The target was a TadE/TadG family type IV pilus assembly protein from Polymorphobacter sp., possibly a single domain of it: MRRDRGGSAAVEMALLLPLMSMMICGTMQYGVLMFTYNSMLNTARNGARALAVGSASESDVVTTAKANLPGWVAAADWTITPEDTTTTGTNQVVTEISVKSEKATILPLIPMPETLDVRVVMLKEA

The starting design was a 77-residue minibinder: HHHASPIIRRERKILKALKKIAKKMIKLYKAQVKKQEKMAKKWGKKDRKDDLKEIKNNKDIIELFKDLLALIEELLA

Structure prediction before any mutation:
């Protein structure tokens, strides 16, 4: 004989809250990673623009990028690769930024690619 | 005799932490949008197109976090 009375509301909340909190947590984890990705992209774009116009050196781009990337990720965990001359005779500049997803994640509930990577290429201005 | 279970107490603690994170993320996204708007004005119209798309996307994410915050507050009520 099954009992459906007494404590039923507490049991229903005990089942509902973990499901709801897990869905909220997963959504928020994705939003945090999107912030990280957008910051990486914006930083790489600004670095490439600075290289393209000749207003910054490669070392200046690295320093500026580390200052503007999300602070909860240690500076040493960022891989920042500004390049001015690696393209095969093209007049291009590149800024690449990467980080392991596990370093950028606060709540590891959603499967993510192993690394977050951005690469911005621009034509070098005279 | 309808006392909160240990699971409900734990989940409410998690929801309070998520509330703090949601508020921080809204602040971070708003600051990022302001920075992006400032930088978008610095660059030419062609280069600005991608910046404006990112700004719009980030504003949409701010609304998502506001909706999550409202849901968290409803669950904590």

The binder's two helices lay along a mostly helical site. A hydrophobic stretch ran from target A10 through L17, I24 and M28 to F35 and the loop residue W72, followed by a polar patch of target N38, N42, R45, N46 and R49. Structures and binding outcomes alike were computed, and nothing was measured.

## Trial 1: Q32D

Q32D, in binder helix 1, was predicted to weaken binding. The aspartate still touched target F35, but binder D51 lost its salt bridges to target R45 and R49, and binder D47 its backbone hydrogen bond to R49. A charge beside an aromatic ring may have been costly enough to disturb the polar patch. Q32 was retained.

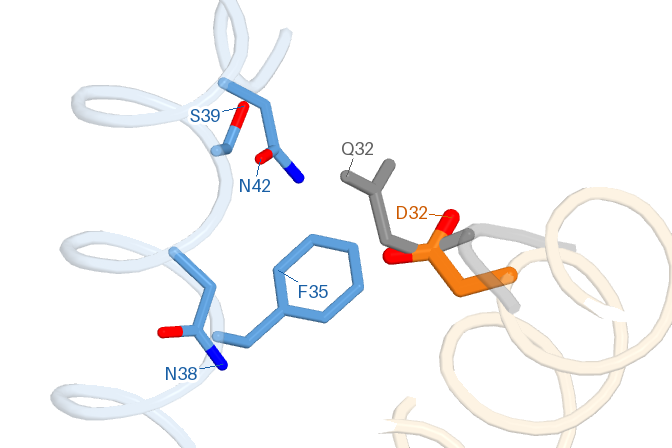
Q32D with target F35, N38, S39 and N42, showing the old side chain in gray, the new one in orange and target residues in blue. Each close-up shows one of several predicted models, with close polar atoms joined by dashes; the text goes by what most predictions agree on, which may be fewer bonds.

## Trial 2: Q36M and M39N

With Q36M and M39N in helix 1, the modelled interface improved. Binder Q36 had only grazed target N42, whereas M36 rested against it. Binder N39 kept the old contact with target N46 and added a hydrogen bond to N42, while binder W43 gained one to N46. An amide plausibly suited this asparagine-rich surface, although neither substitution was tested alone. Both entered the running best.

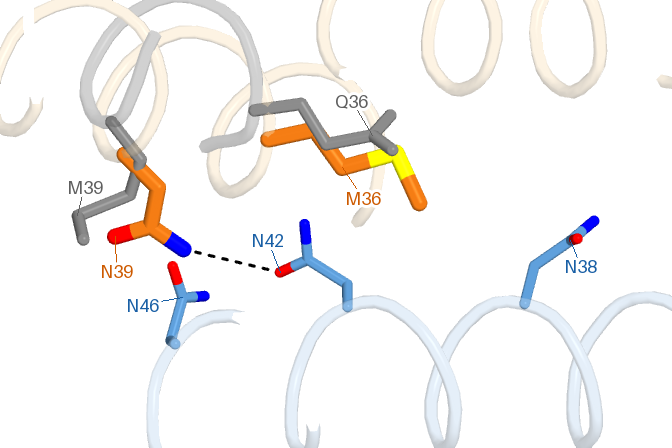
Q36M and M39N with target N38, N42 and N46.

## Trial 3: W43M

The calculation disfavored W43M, in the loop between the binder's helices. Tryptophan had hydrogen-bonded to target N46 and covered R49, A50 and V53; methionine found no lasting partner. Binder M36 and N39 also lost their interactions with target N42, suggesting that the broad ring steadied this end of the binder. W43 was kept.

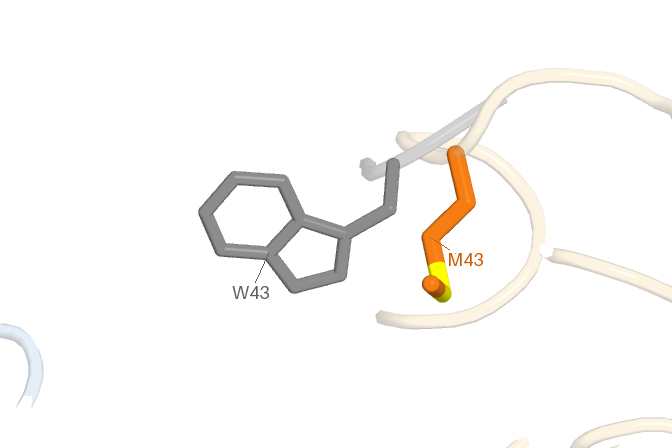
W43M, with the old binder superimposed on the new pose.

## Trial 4: Y29M

Y29M, in helix 1, outperformed the running best in silico. Tyrosine had leaned on target F35 and hydrogen-bonded to the backbone of G31 and F35. Methionine gave up those bonds and settled among target V32, F35 and W72. Binder M25 and L28 left F35, but M25 reached target W72 and I106, and binder Q32 hydrogen-bonded to the backbone of target N68. A flexible, nonpolar side chain probably fitted this hydrophobic cluster better. This design became the running best.

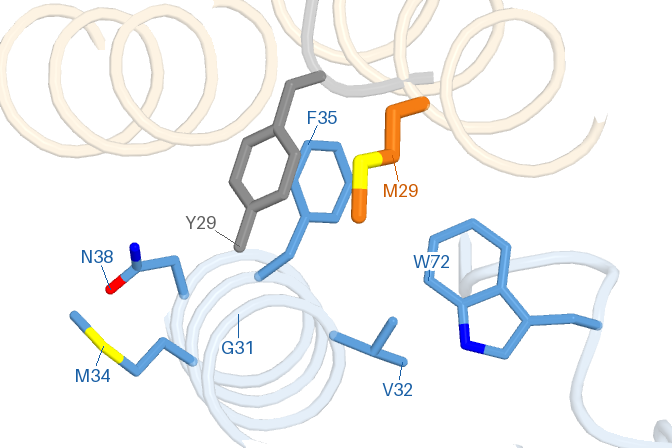
Y29M with target G31, V32, F35 and W72.

## Trial 5: I7L and E54Q

Together, I7L and E54Q left predicted binding about the same. Early in helix 1, leucine lost the contact that isoleucine had made with target A14. In helix 2, glutamine preserved the hydrogen bond to target N42 but lost the L41 contact and R45 salt bridge, which therefore appeared dispensable. Neither substitution was carried forward.

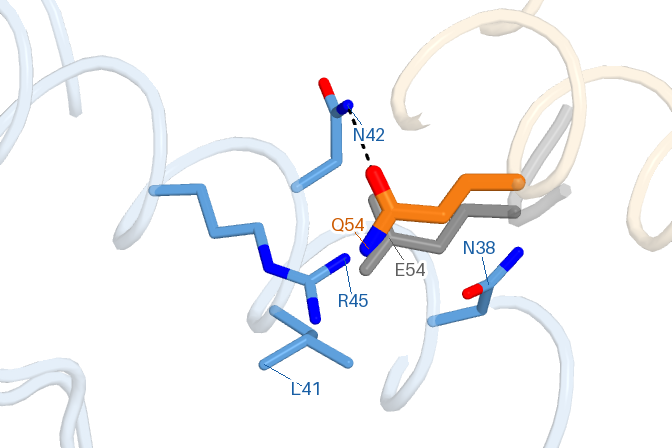
E54Q with target N38, L41, N42 and R45.

## Trial 6: D51N

The calculation was indifferent to D51N in helix 2. Asparagine maintained the hydrogen bond to target N42 and exchanged the R49 salt bridge for a hydrogen bond to N46. One polar interaction may have compensated for the other, and the running best kept D51.

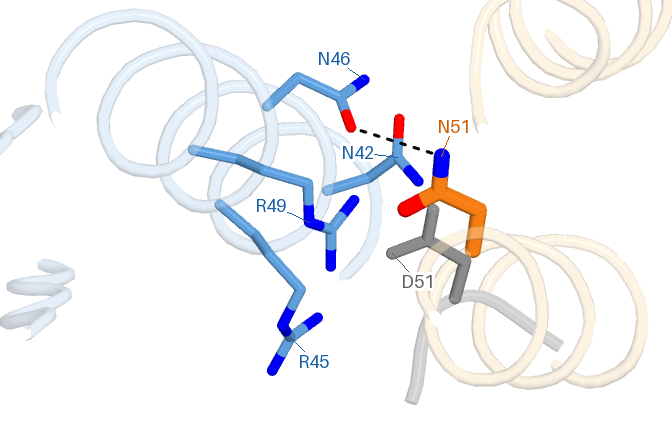
D51N with target N42, R45, N46 and R49.

## Trial 7: A4S and R48Q

A4S with R48Q performed on a par with the running best in silico and was not adopted. Binder position 4, in the N-terminal loop, had no persistent target contact in either form. At position 48 in helix 2, both side chains merely brushed target R49, consistent with a peripheral role.

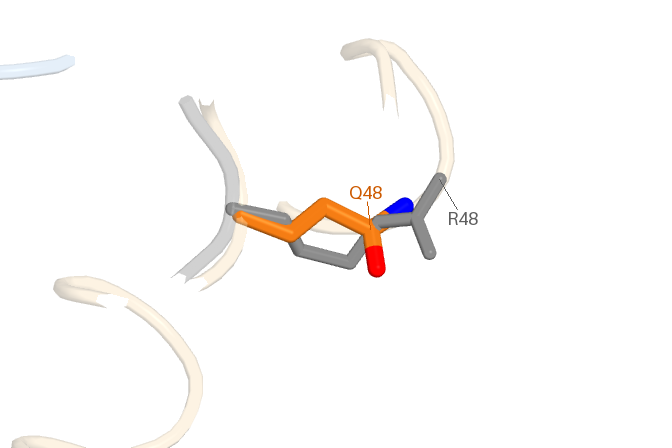
Close-up of the binder substitution R48Q.

## Trial 8: L68M

The modelled interface neither improved nor deteriorated with L68M in helix 2. Methionine kept leucine's contacts with target T27 and M28 and extended to I24, while binder A22 also met M28. The added contacts brought no evident benefit, so L68 stayed.

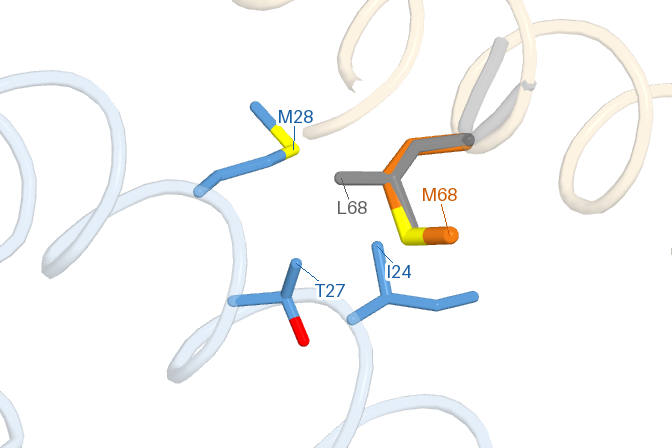
L68M with target I24, T27 and M28.

## Trial 9: E54L and I61L

E54L and I61L, both in helix 2, were predicted to leave binding essentially unchanged. Binder L54 lay against target N38, L41 and N42, without glutamate's hydrogen bond or salt bridge. Binder L61 held target M34 and F35 but lost G31. Nonpolar contact may have replaced polar bonding at position 54, though the pairing obscured individual effects. Neither was kept.

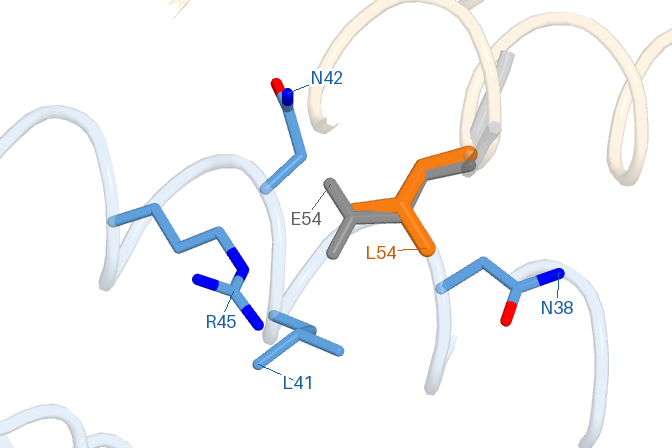
E54L with target N38, L41, N42 and R45.

## Trial 10: L15E and I21L

The helix 1 pair L15E and I21L was neither favored nor disfavored by the calculation. Binder L15 had rested on target S21, whereas glutamate only skimmed L17 and S21. Binder L21 retained the contact with target M28 and added I106 and L107. Loss and gain may have cancelled, and the running best stood.

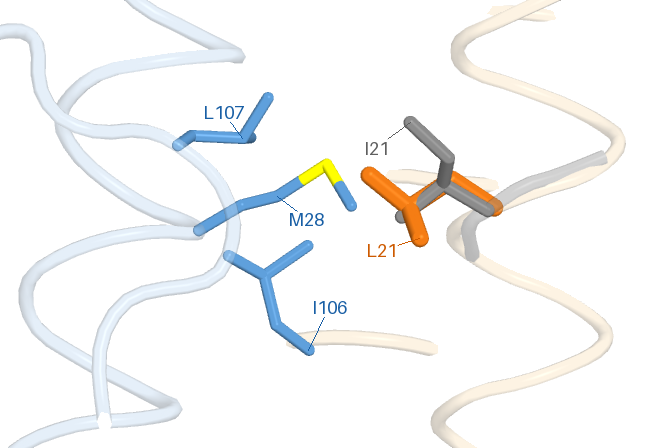
I21L with target M28, I106 and L107.

## Trial 11: R12S

R12S made no appreciable difference to predicted binding and was not retained. Neither arginine nor serine engaged the target consistently from this helix 1 position, which probably explained why the charge was expendable.

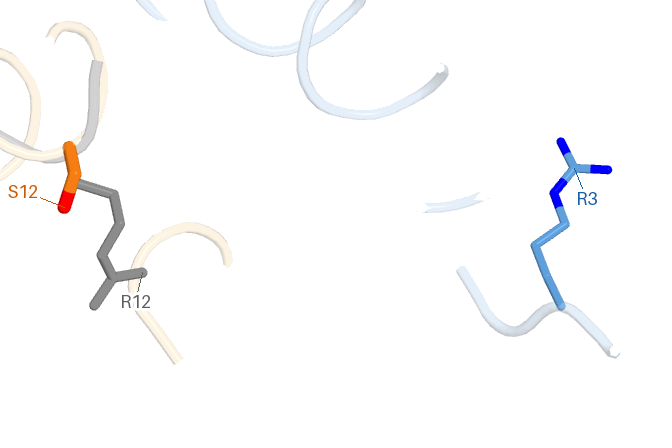
R12S with target R3.

## Trial 12: K35D and E54D

A design carrying K35D and E54D roughly matched the running best in silico. In helix 1, D35 lost lysine's hydrogen bond to the backbone of target A67. The shorter acid at binder position 54 still bonded to target N42 and R45 but no longer reached L41. The lost contacts seemed to matter little, and both substitutions were set aside.

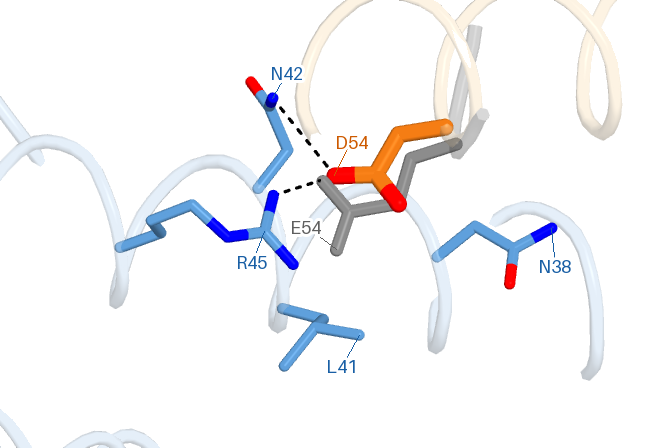
E54D with target N38, L41, N42 and R45.

## Trial 13: N39Q

Predicted binding held steady with N39Q in helix 1. In the running best, binder N39 now hydrogen-bonded to target N68. The longer glutamine touched N68 without that bond, and binder K35 also came against it, perhaps making up the difference. N39 remained.

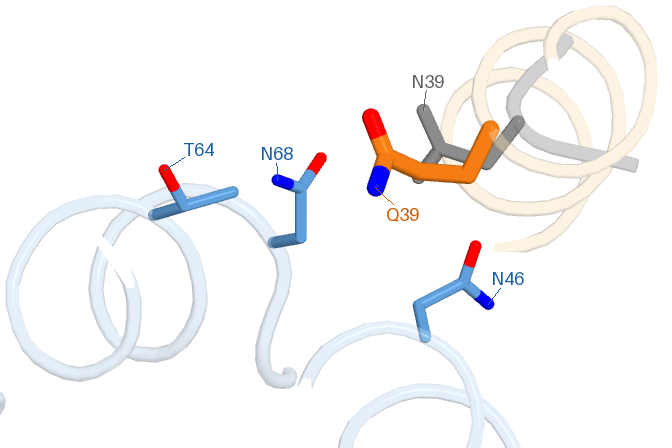
N39Q with target N46, T64 and N68.

## Trial 14: W43Y

The loop substitution W43Y was neutral in the calculation. Tyrosine lost the hydrogen bond to target N46 but still lay against R49, which methionine had failed to do. An aromatic face against the arginine thus appeared more important than the hydrogen bond. The running best kept tryptophan.

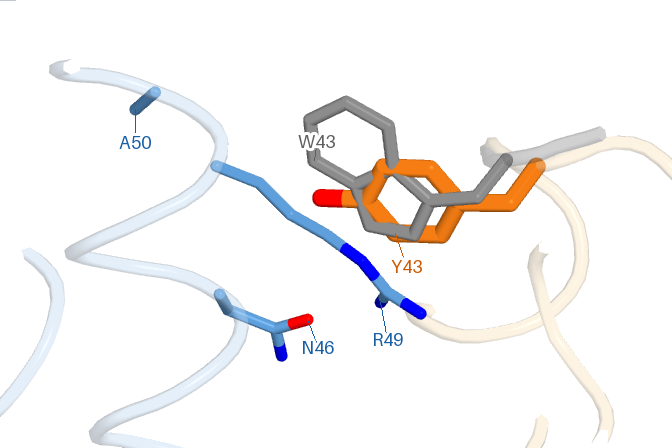
W43Y with target N46, R49 and A50.

## Trial 15: E54Q and L75I

Combining E54Q and L75I in helix 2 gave a modelled interface of similar quality. This time Q54 hydrogen-bonded to target N42 and R45 and made a backbone hydrogen bond with N38. Binder I75 kept target M20 but lost L17. Binder D47 gained a salt bridge to target R49 as binder D50 lost one to R45, suggesting an adaptable polar network. Neither substitution was adopted.

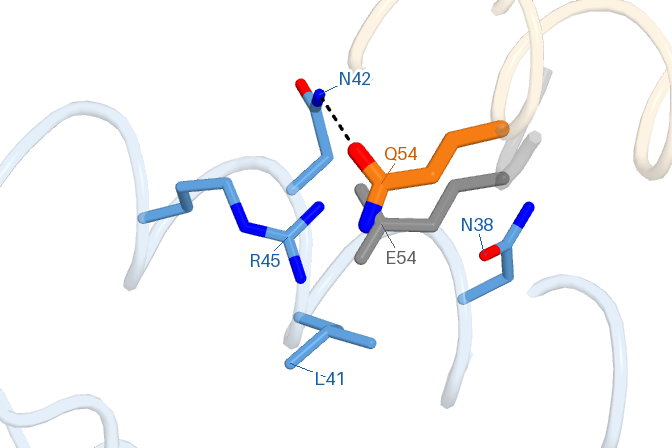
E54Q with target N38, L41, N42 and R45.

## Trial 16: M25F

M25F, in helix 1, was predicted neither to strengthen nor to weaken binding. Phenylalanine met target V32, W72 and I106 just as methionine had, and binder A22 gained contact with target M28. The cluster apparently accepted either hydrophobic side chain, and M25 was retained.

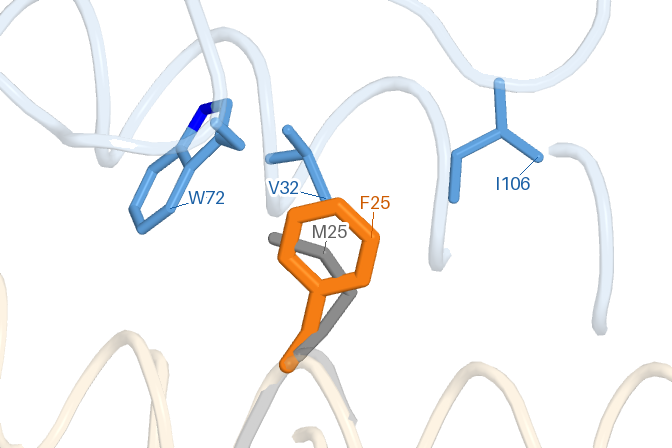
M25F with target V32, W72 and I106.

## Final design and target preferences

The overall best design carried Y29M, Q36M and M39N: HHHASPIIRRERKILKALKKIAKKMIKLMKAQVKKMEKNAKKWGKKDRKDDLKEIKNNKDIIELFKDLLALIEELLA

It outperformed the starting design in silico by a large margin, and its interface was predicted with confidence.

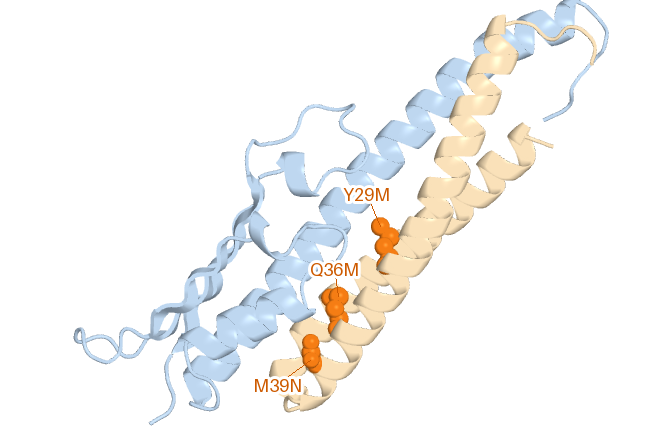
The final complex, with the target in pale blue, the binder in pale orange and side chains that differ from the start as orange spheres.

The predictions favored a long nonpolar binder face. Binder I8, L18, I21, I61, F65, L68, L71, I72 and L75 covered the target from M13 to F35, although several of these positions were never varied. At target V32, F35 and W72, methionine was preferred to tyrosine at binder position 29, while position 25 accepted methionine or phenylalanine.

At the polar end, the predictions favored binder M36 together with an amide at position 39, and an aromatic ring at position 43 against target R49. Binder D51 and E54 bonded to the target's asparagines and arginines, but neither charge appeared essential, and changes at peripheral positions 4, 12 and 48 offered no gain. The substitutions to avoid, by these calculations, were aspartate at binder position 32, beside target F35, and methionine in place of the ring at position 43.